Designing a small helical binder for the transcription elongation factor GreA

This site on GreA, a transcription elongation factor from a Patescibacteria group bacterium, posed a problem of mixed chemistry. Nonpolar side chains lay beside lysines and proline-containing loops, so a binder had to cover greasy surface while giving partners to nearby charges and backbone groups. All structures and outcomes here were computed predictions, with no assay behind them.

Target sequence: MNTLQPTIPLTAEFYQQLKTKLAQLTKERAEVMKRLQAAREMGDLSENGAYKYAKFELGSIGRQLQQLRFLLEHGRVVEKPVNPSAVSFGCVVTVATPQKTLTYQLVSQYESNPKEGKLSMESPIGAALMGKKVGDSVTVEIPTGSVQYTVTRIS

Starting binder: MSEEEEREDEGRTPDERVRAALREAMGGPEPTEEQKQELRIWAAALPGPITDERLAEVAREMLAAQ

Structure prediction before any mutation:
Amino acid sequence: MNTLQPTIPLTAEFYQQLKTKLAQLTKERAEVMKRLQAAREMGDLSENGAYKYAKFELGSIGRQLQQLRFLLEHGRVVEKPVNPSAVSFGCVVTVATPQKTLTYQLVSQYESNPKEGKLSMESPIGAALMGKKVGDSVTVEIPTGSVQYTVTRIS
Amino acid sequence: MSEEEEREDEGRTPDERVRAALREAMGGPEPTEEQKQELRIWAAALPGPITDERLAEVAREMLAAQ
């Protein structure tokens, strides 16, 4: 379905990762289906370990495919802004705390991986940073305490 | 669902929560103030309320990454 407005923003990199994973899992599903068929042809399905394992794999692949299809159907690539003046989707933001400097790219929750610098717009820090400009400070209150961030760069 | 929402009368302060999580993950030593603040930074990047169990998991991940 083609729409004029994105429903789930995706980075171009993430979109390509989803497409690659979809192709990979589709191929894996076909191979598992072959193993399932071969195990079925051997007879006693109730005691066949190969058959039971193939069914388990097929279920797991199916669930992953459903998630990938959902994102590809309801997602739209949103290009990283050029020279952004404020934090928005796809921006790379550098912030300073009293302890250290951190760099994040703002992404949807589906692409979030803070260890790799991918920060969800829905996380406490992500939500607080949206719309902020270089030089702005925010204090993020969470149940474990508070953290103060100053935006030092947006790219 | 936060454990604090389910156990209001335990009364842990935010600092006590962070300390306990790090002590559990480290096997007993007192965490430094730097370690406590680092855990808060990790927690702030996660969506939703954070339980003590989840905070301990995050502390273990933080320490393993160092």

The binder initially met the target mainly through its third helix, from Gln37 to Ala45, with help from the second and fourth. Each step below was compared with the working design, the best one up to that point.

The first step swapped Arg40 to Gln and Ala45 to Pro, and was predicted to diminish binding greatly. In the third helix, Arg40 had hydrogen bonded to the backbone of target Thr144, and Ala45 had rested against target Pro114. The variant could not be docked with confidence. Glutamine has less reach and proline disrupts helices, so either could have been responsible.

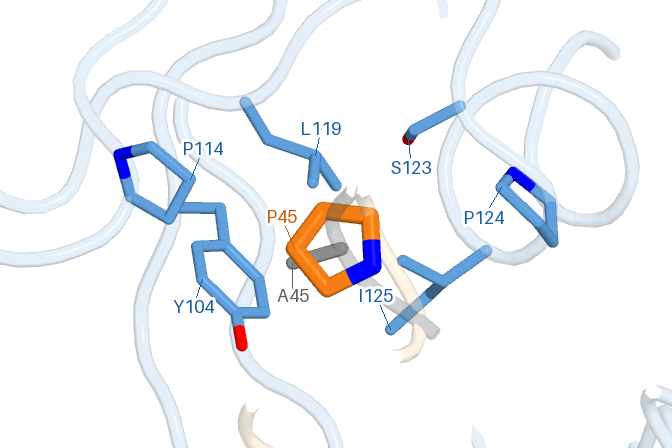
Ala45 to Pro laid onto the earlier pose near target Pro114 and Ile125, with the old side chain gray, the new one orange and target residues blue. Dashes in these pictures mark polar contacts in a single prediction; some don't hold up in repeat predictions, and the text doesn't count them.

Gln37 to Asn, with Glu61 to Lys in the fourth helix, underperformed in silico. Gln37 had touched target Gln99 and hydrogen bonded to the Ser146 backbone, while Glu61 had grazed target Lys115. The binder adopted a different pose, with Asn37 against target Pro114 and Lys61 against Pro143 and Thr144. A shortened amide or repulsion between lysines might have prompted the move.

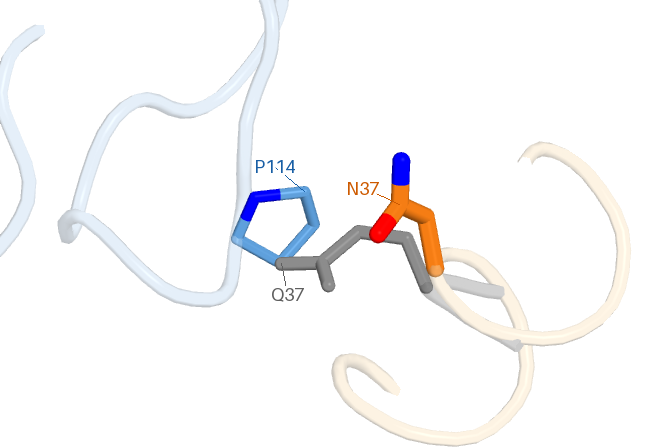
Gln37 to Asn beside target Pro114, with the old binder laid onto the new pose.

Ala44 to Val alone was expected to give a much weaker binder. This third-helix alanine had made a backbone-to-backbone hydrogen bond with target Ile125, and valine left no reliable pose. Valine branches right beside the main chain and suits helices poorly, which may have upset that close approach.

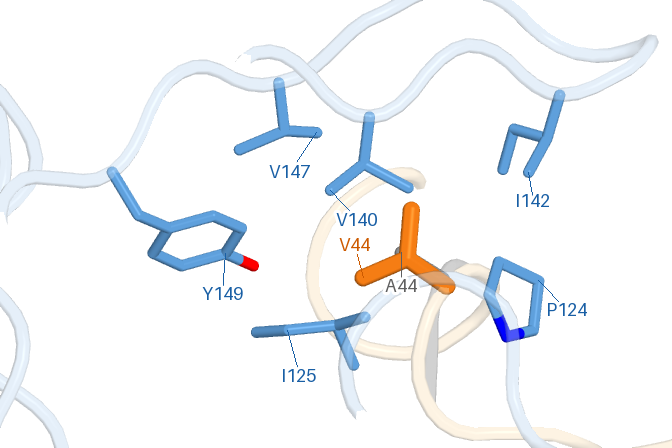
Ala44 to Val near target Ile125, Val140 and Tyr149.

Ala44 to Asn, together with Asp52 to Ala, was predicted to boost binding, and both swaps entered the working design. Asn44 kept the backbone bond, added contact with target Ile125 and Val140, and hydrogen bonded to Tyr149. Position 52, in the fourth helix, had no lasting target contact either way, and binder Gln37 lost its bond to Ser146. A small amide meeting a tyrosine hydroxyl plausibly explained the gain, though Asn44 was not tested alone.

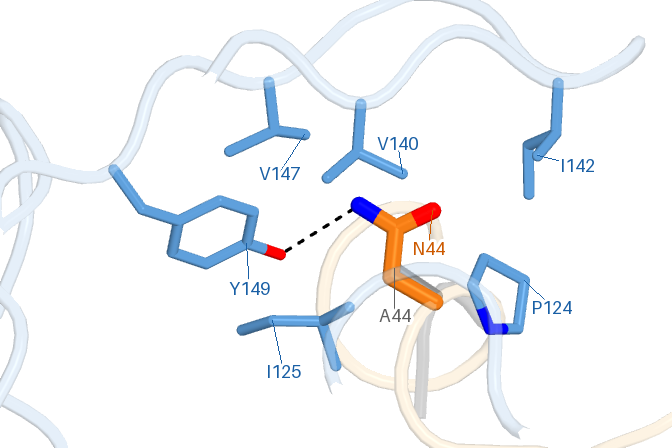
Ala44 to Asn among target Ile125, Val140 and Tyr149.

Swapping Gln37 to Glu, Glu38 to Arg and Ala45 to Gly underperformed badly in silico, leaving the binder's placement uncertain. Glu38 had formed a salt bridge with target Lys100, which arginine would be expected to repel. Glycine also loosens helices and lacks the methyl that had met target Pro114, while position 37 gained a charge beside target Gln99. The blame could not be divided.

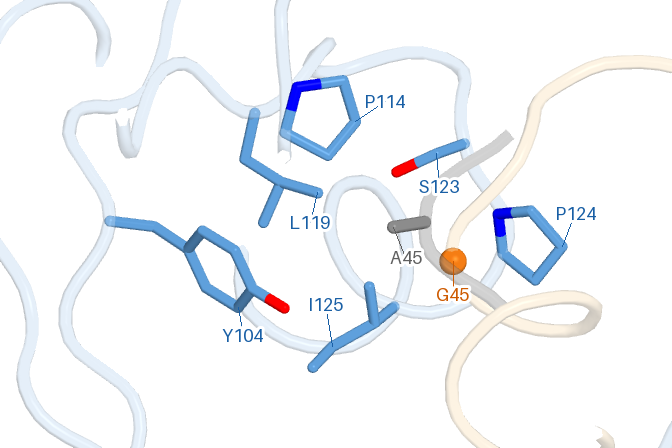
Ala45 to Gly laid onto the earlier pose near target Pro114 and Ile125.

On its own, Ala45 to Val was predicted to diminish binding sharply. No dependable complex emerged. Taken with the proline and glycine variants, this suggested that the spot against target Pro114 called for a side chain both small and comfortable in a helix.

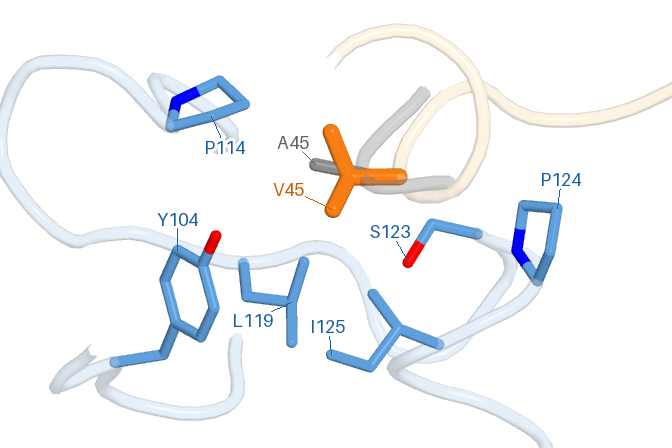
Ala45 to Val laid onto the earlier pose near target Tyr104, Pro114 and Leu119.

The combination of Glu10 to Arg, Pro47 to Val and Glu61 to Asp was expected to be a much stronger binder, and became the working design. In the loop after the third helix, Pro47 had touched target Glu122, whereas Val47 reached Ser123 as well. Asp61 formed a salt bridge with target Lys115, and binder Gln37 regained its bond to Ser146. Position 10, in the first helix, stayed clear of the target. Replacing the rigid proline may have let the loop settle, but this step could not apportion credit.

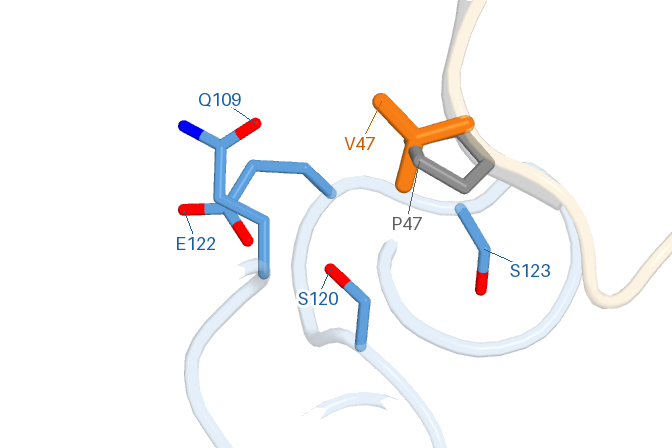
Pro47 to Val beside target Glu122 and Ser123.

Asn44 to His underperformed the working design in silico. Histidine kept asparagine's contacts, also touched target Ile142, Ser146 and Val147, and hydrogen bonded to the Gly145 backbone. Binder Gln37, however, lost its bond to Ser146. The ring may have crowded the site, but the contacts gave no clear explanation, and having more of them did not help.

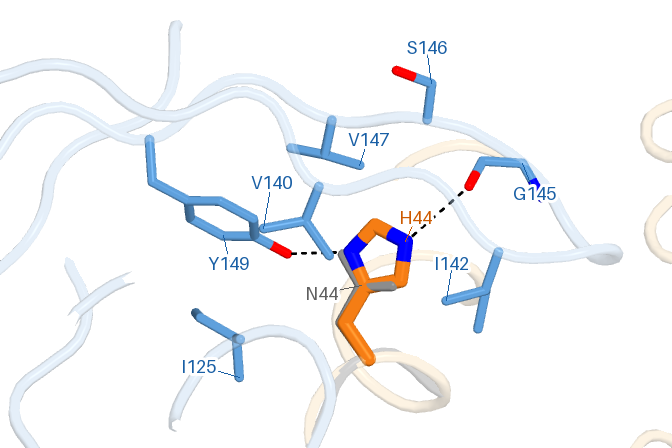
Asn44 to His among target Ile125, Ile142, Gly145 and Tyr149.

For Arg40 to His with Ala43 to Val, the expectation was a far weaker binder. His40 touched target Ile142 and Pro143, giving up arginine's bond to Thr144 and its contacts with Gly145 and Val147. Third-helix Ala43 had skimmed target Ile142 and Thr144, while valine made no consistent contact. Binder Pro14 and Val18 also lost Thr144, and Arg17 lost contact with Pro143, suggesting that the hold on this target loop had loosened.

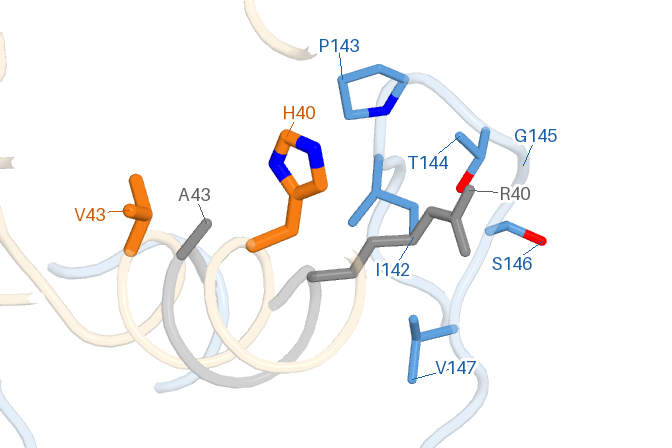
Arg40 to His and Ala43 to Val beside the target stretch from Ile142 to Val147.

Asp9 to Phe outperformed the working design in silico and was carried forward. Neither residue made stable contact with the target from this first-helix position, so the interface did not explain the gain. Removing a charge from a very acidic stretch might have steadied the binder itself.

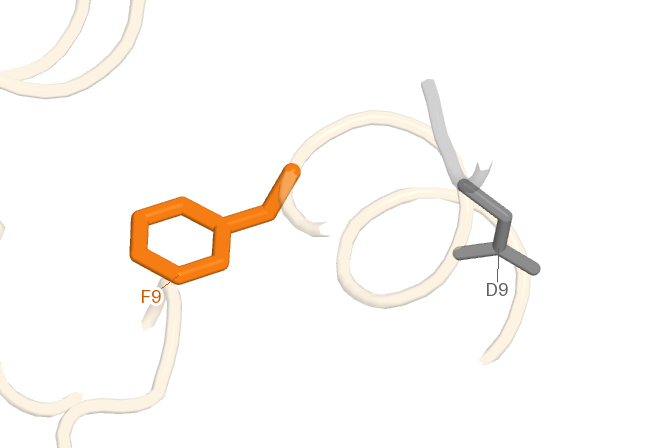
Asp9 to Phe with the old binder laid onto the new pose and no target residue near enough to draw.

Pairing Arg40 to Glu with Trp42 to Phe was predicted to diminish binding severely, and no trustworthy pose remained. Glutamate could not donate a hydrogen bond to the target Thr144 backbone as arginine had. Phenylalanine offered target Lys115 a smaller aromatic face than the third-helix tryptophan had. Either loss might have mattered.

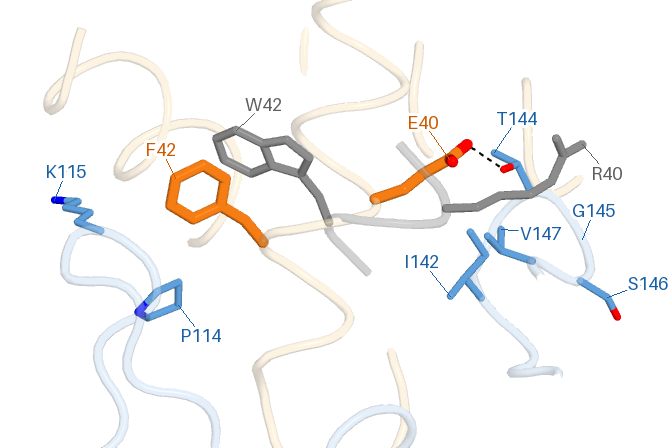
Arg40 to Glu and Trp42 to Phe with target Lys115, Thr144 and Gly145.

Returning Asp61 to Glu left predicted binding about the same, and Asp61 was retained. The salt bridge with target Lys115 dwindled to a glancing touch. That bridge therefore seemed dispensable, implying that the earlier large gain owed more to Val47, Arg10 or both.

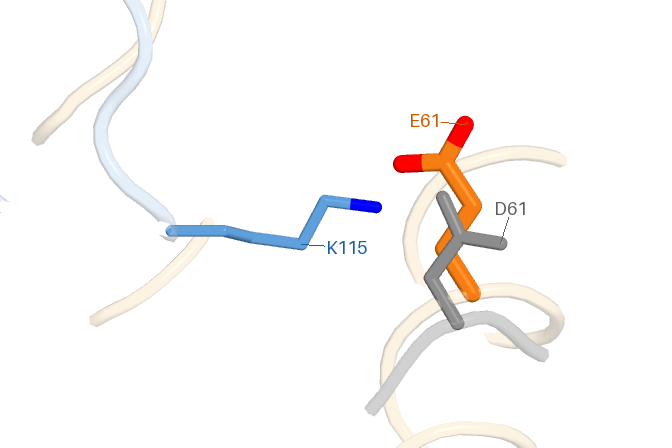
Asp61 to Glu near target Lys115.

A variant carrying Asn44 to Phe, Leu46 to Val and Val47 to Tyr was expected to be a far weaker binder. Its position on the target was unresolved. Phenylalanine could not replace asparagine's hydrogen bond to target Tyr149. In the binder's loop, Leu46 had only brushed target Ser123 and Pro124, and tyrosine added bulk where Val47 had met Glu122 and Ser123. Crowding was plausible, but no single swap could be blamed.

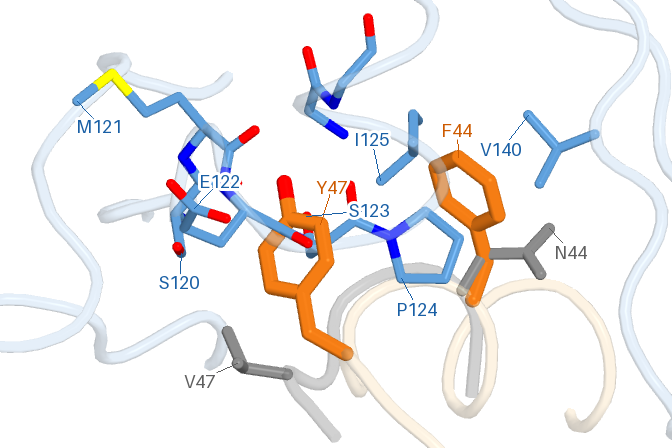
Asn44 to Phe and Val47 to Tyr laid onto the earlier pose near target Glu122, Ser123 and Ile125.

Arg17 to Met, in the second helix, was predicted to diminish binding. Methionine still lay against target Pro143 but lost arginine's hydrogen bond to that residue's backbone. Binder Pro14 also lost contact with Pro143, and Arg40 with Val147. Nonpolar contact apparently could not substitute for a donor to the loop's carbonyl.

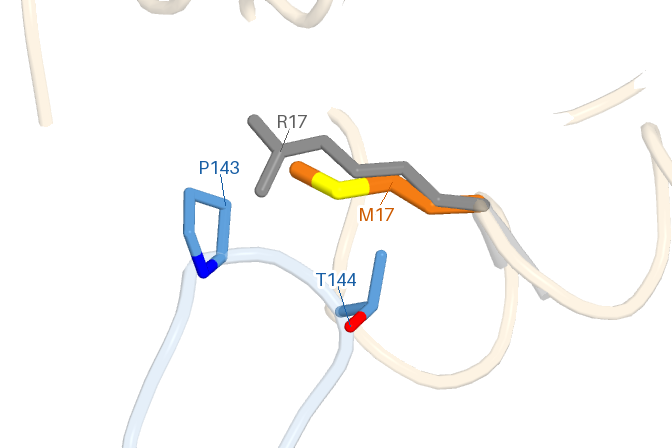
Arg17 to Met beside target Pro143 and Thr144.

Arg40 to Asp, made alone, underperformed heavily in silico and yielded no credible pose. Short, acidic aspartate could neither donate to the target Thr144 backbone nor readily stretch along Gly145 and Val147. This isolated the importance of position 40 and suggested that the glutamine, histidine and glutamate variants had also missed arginine's combination of reach, positive charge and hydrogen bonding.

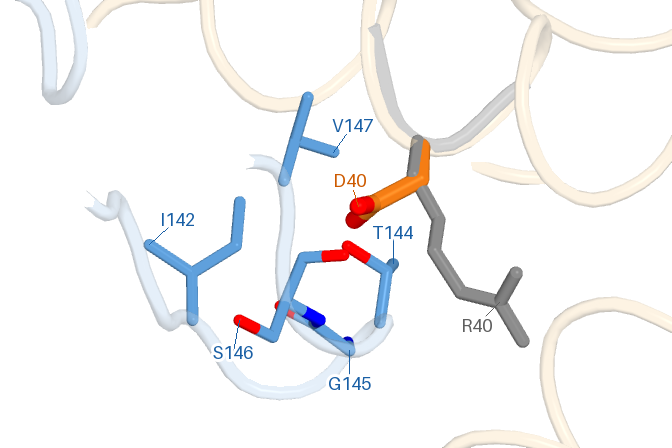
Arg40 to Asp laid onto the earlier pose near target Thr144, Gly145 and Val147.

Glu38 to Asp with Ile41 to Val performed on a par with the working design in silico, and neither swap was kept. Asp38 preserved the salt bridge with target Lys100. Val41, in the third helix, touched target Val147 as isoleucine had, and Tyr149 too. Shortening seemed tolerable here because each side chain kept its chemical character.

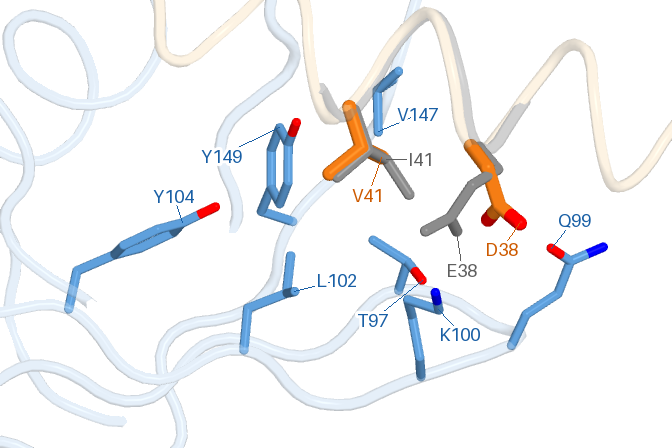
Ile41 to Val and Glu38 to Asp near target Lys100, Val147 and Tyr149.

Changing Ala43 to Leu, Leu46 to Met and Leu55 to Met was predicted to diminish binding greatly. The complex could no longer be modelled reliably. Ala43 and Leu46 had been marginal at the interface, while fourth-helix Leu55 had leaned on target Thr144. Added bulk at 43 or more flexible methionines may have disturbed the binder's own packing, though the causes were inseparable.

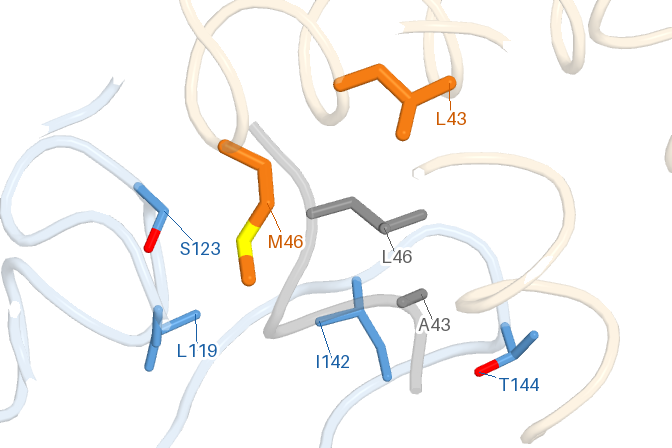
Leu46 to Met and Ala43 to Leu near target Ser123, Ile142 and Thr144.

The best design overall carried Asp9 to Phe, Glu10 to Arg, Ala44 to Asn, Pro47 to Val, Asp52 to Ala and Glu61 to Asp. It had a confidently modelled interface and was expected to be a much stronger binder than the starting design.

Final binder: MSEEEEREFRGRTPDERVRAALREAMGGPEPTEEQKQELRIWANALVGPITAERLAEVARDMLAAQ

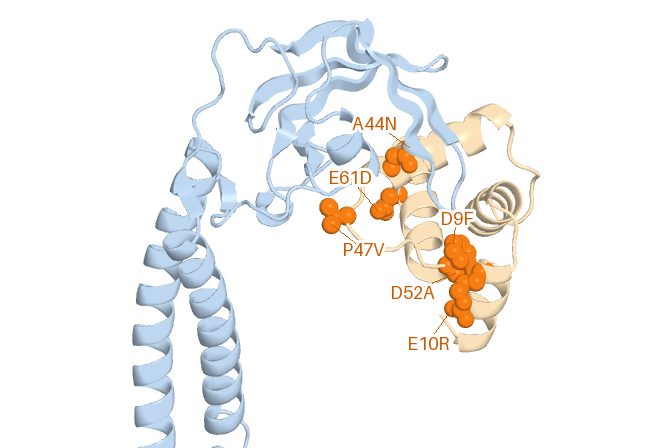
The final complex, with the target pale blue, the binder pale orange and side chains that differ from the start as orange spheres.

The predictions favored a firm hold on the target's Pro143 to Gly145 loop, with binder Arg17 and Arg40 bonding to its backbone and Pro14, Val18 and Leu55 lying against it. They favored a compact polar side chain, Asn, at binder position 44, between target Ile125 and Tyr149, and alanine at 45 against Pro114. The best design also placed binder Gln37 by target Ser146, Trp42 by Lys115 and Val47 by Glu122 and Ser123, although their individual worth was untested. There was latitude in the acid at 38 facing target Lys100, the branched nonpolar residue at 41 over Val147, and the acid at 61. The predictions argued against replacing the arginines at 17 and 40, putting valine at 44 or 45, or fitting a ring into position 44.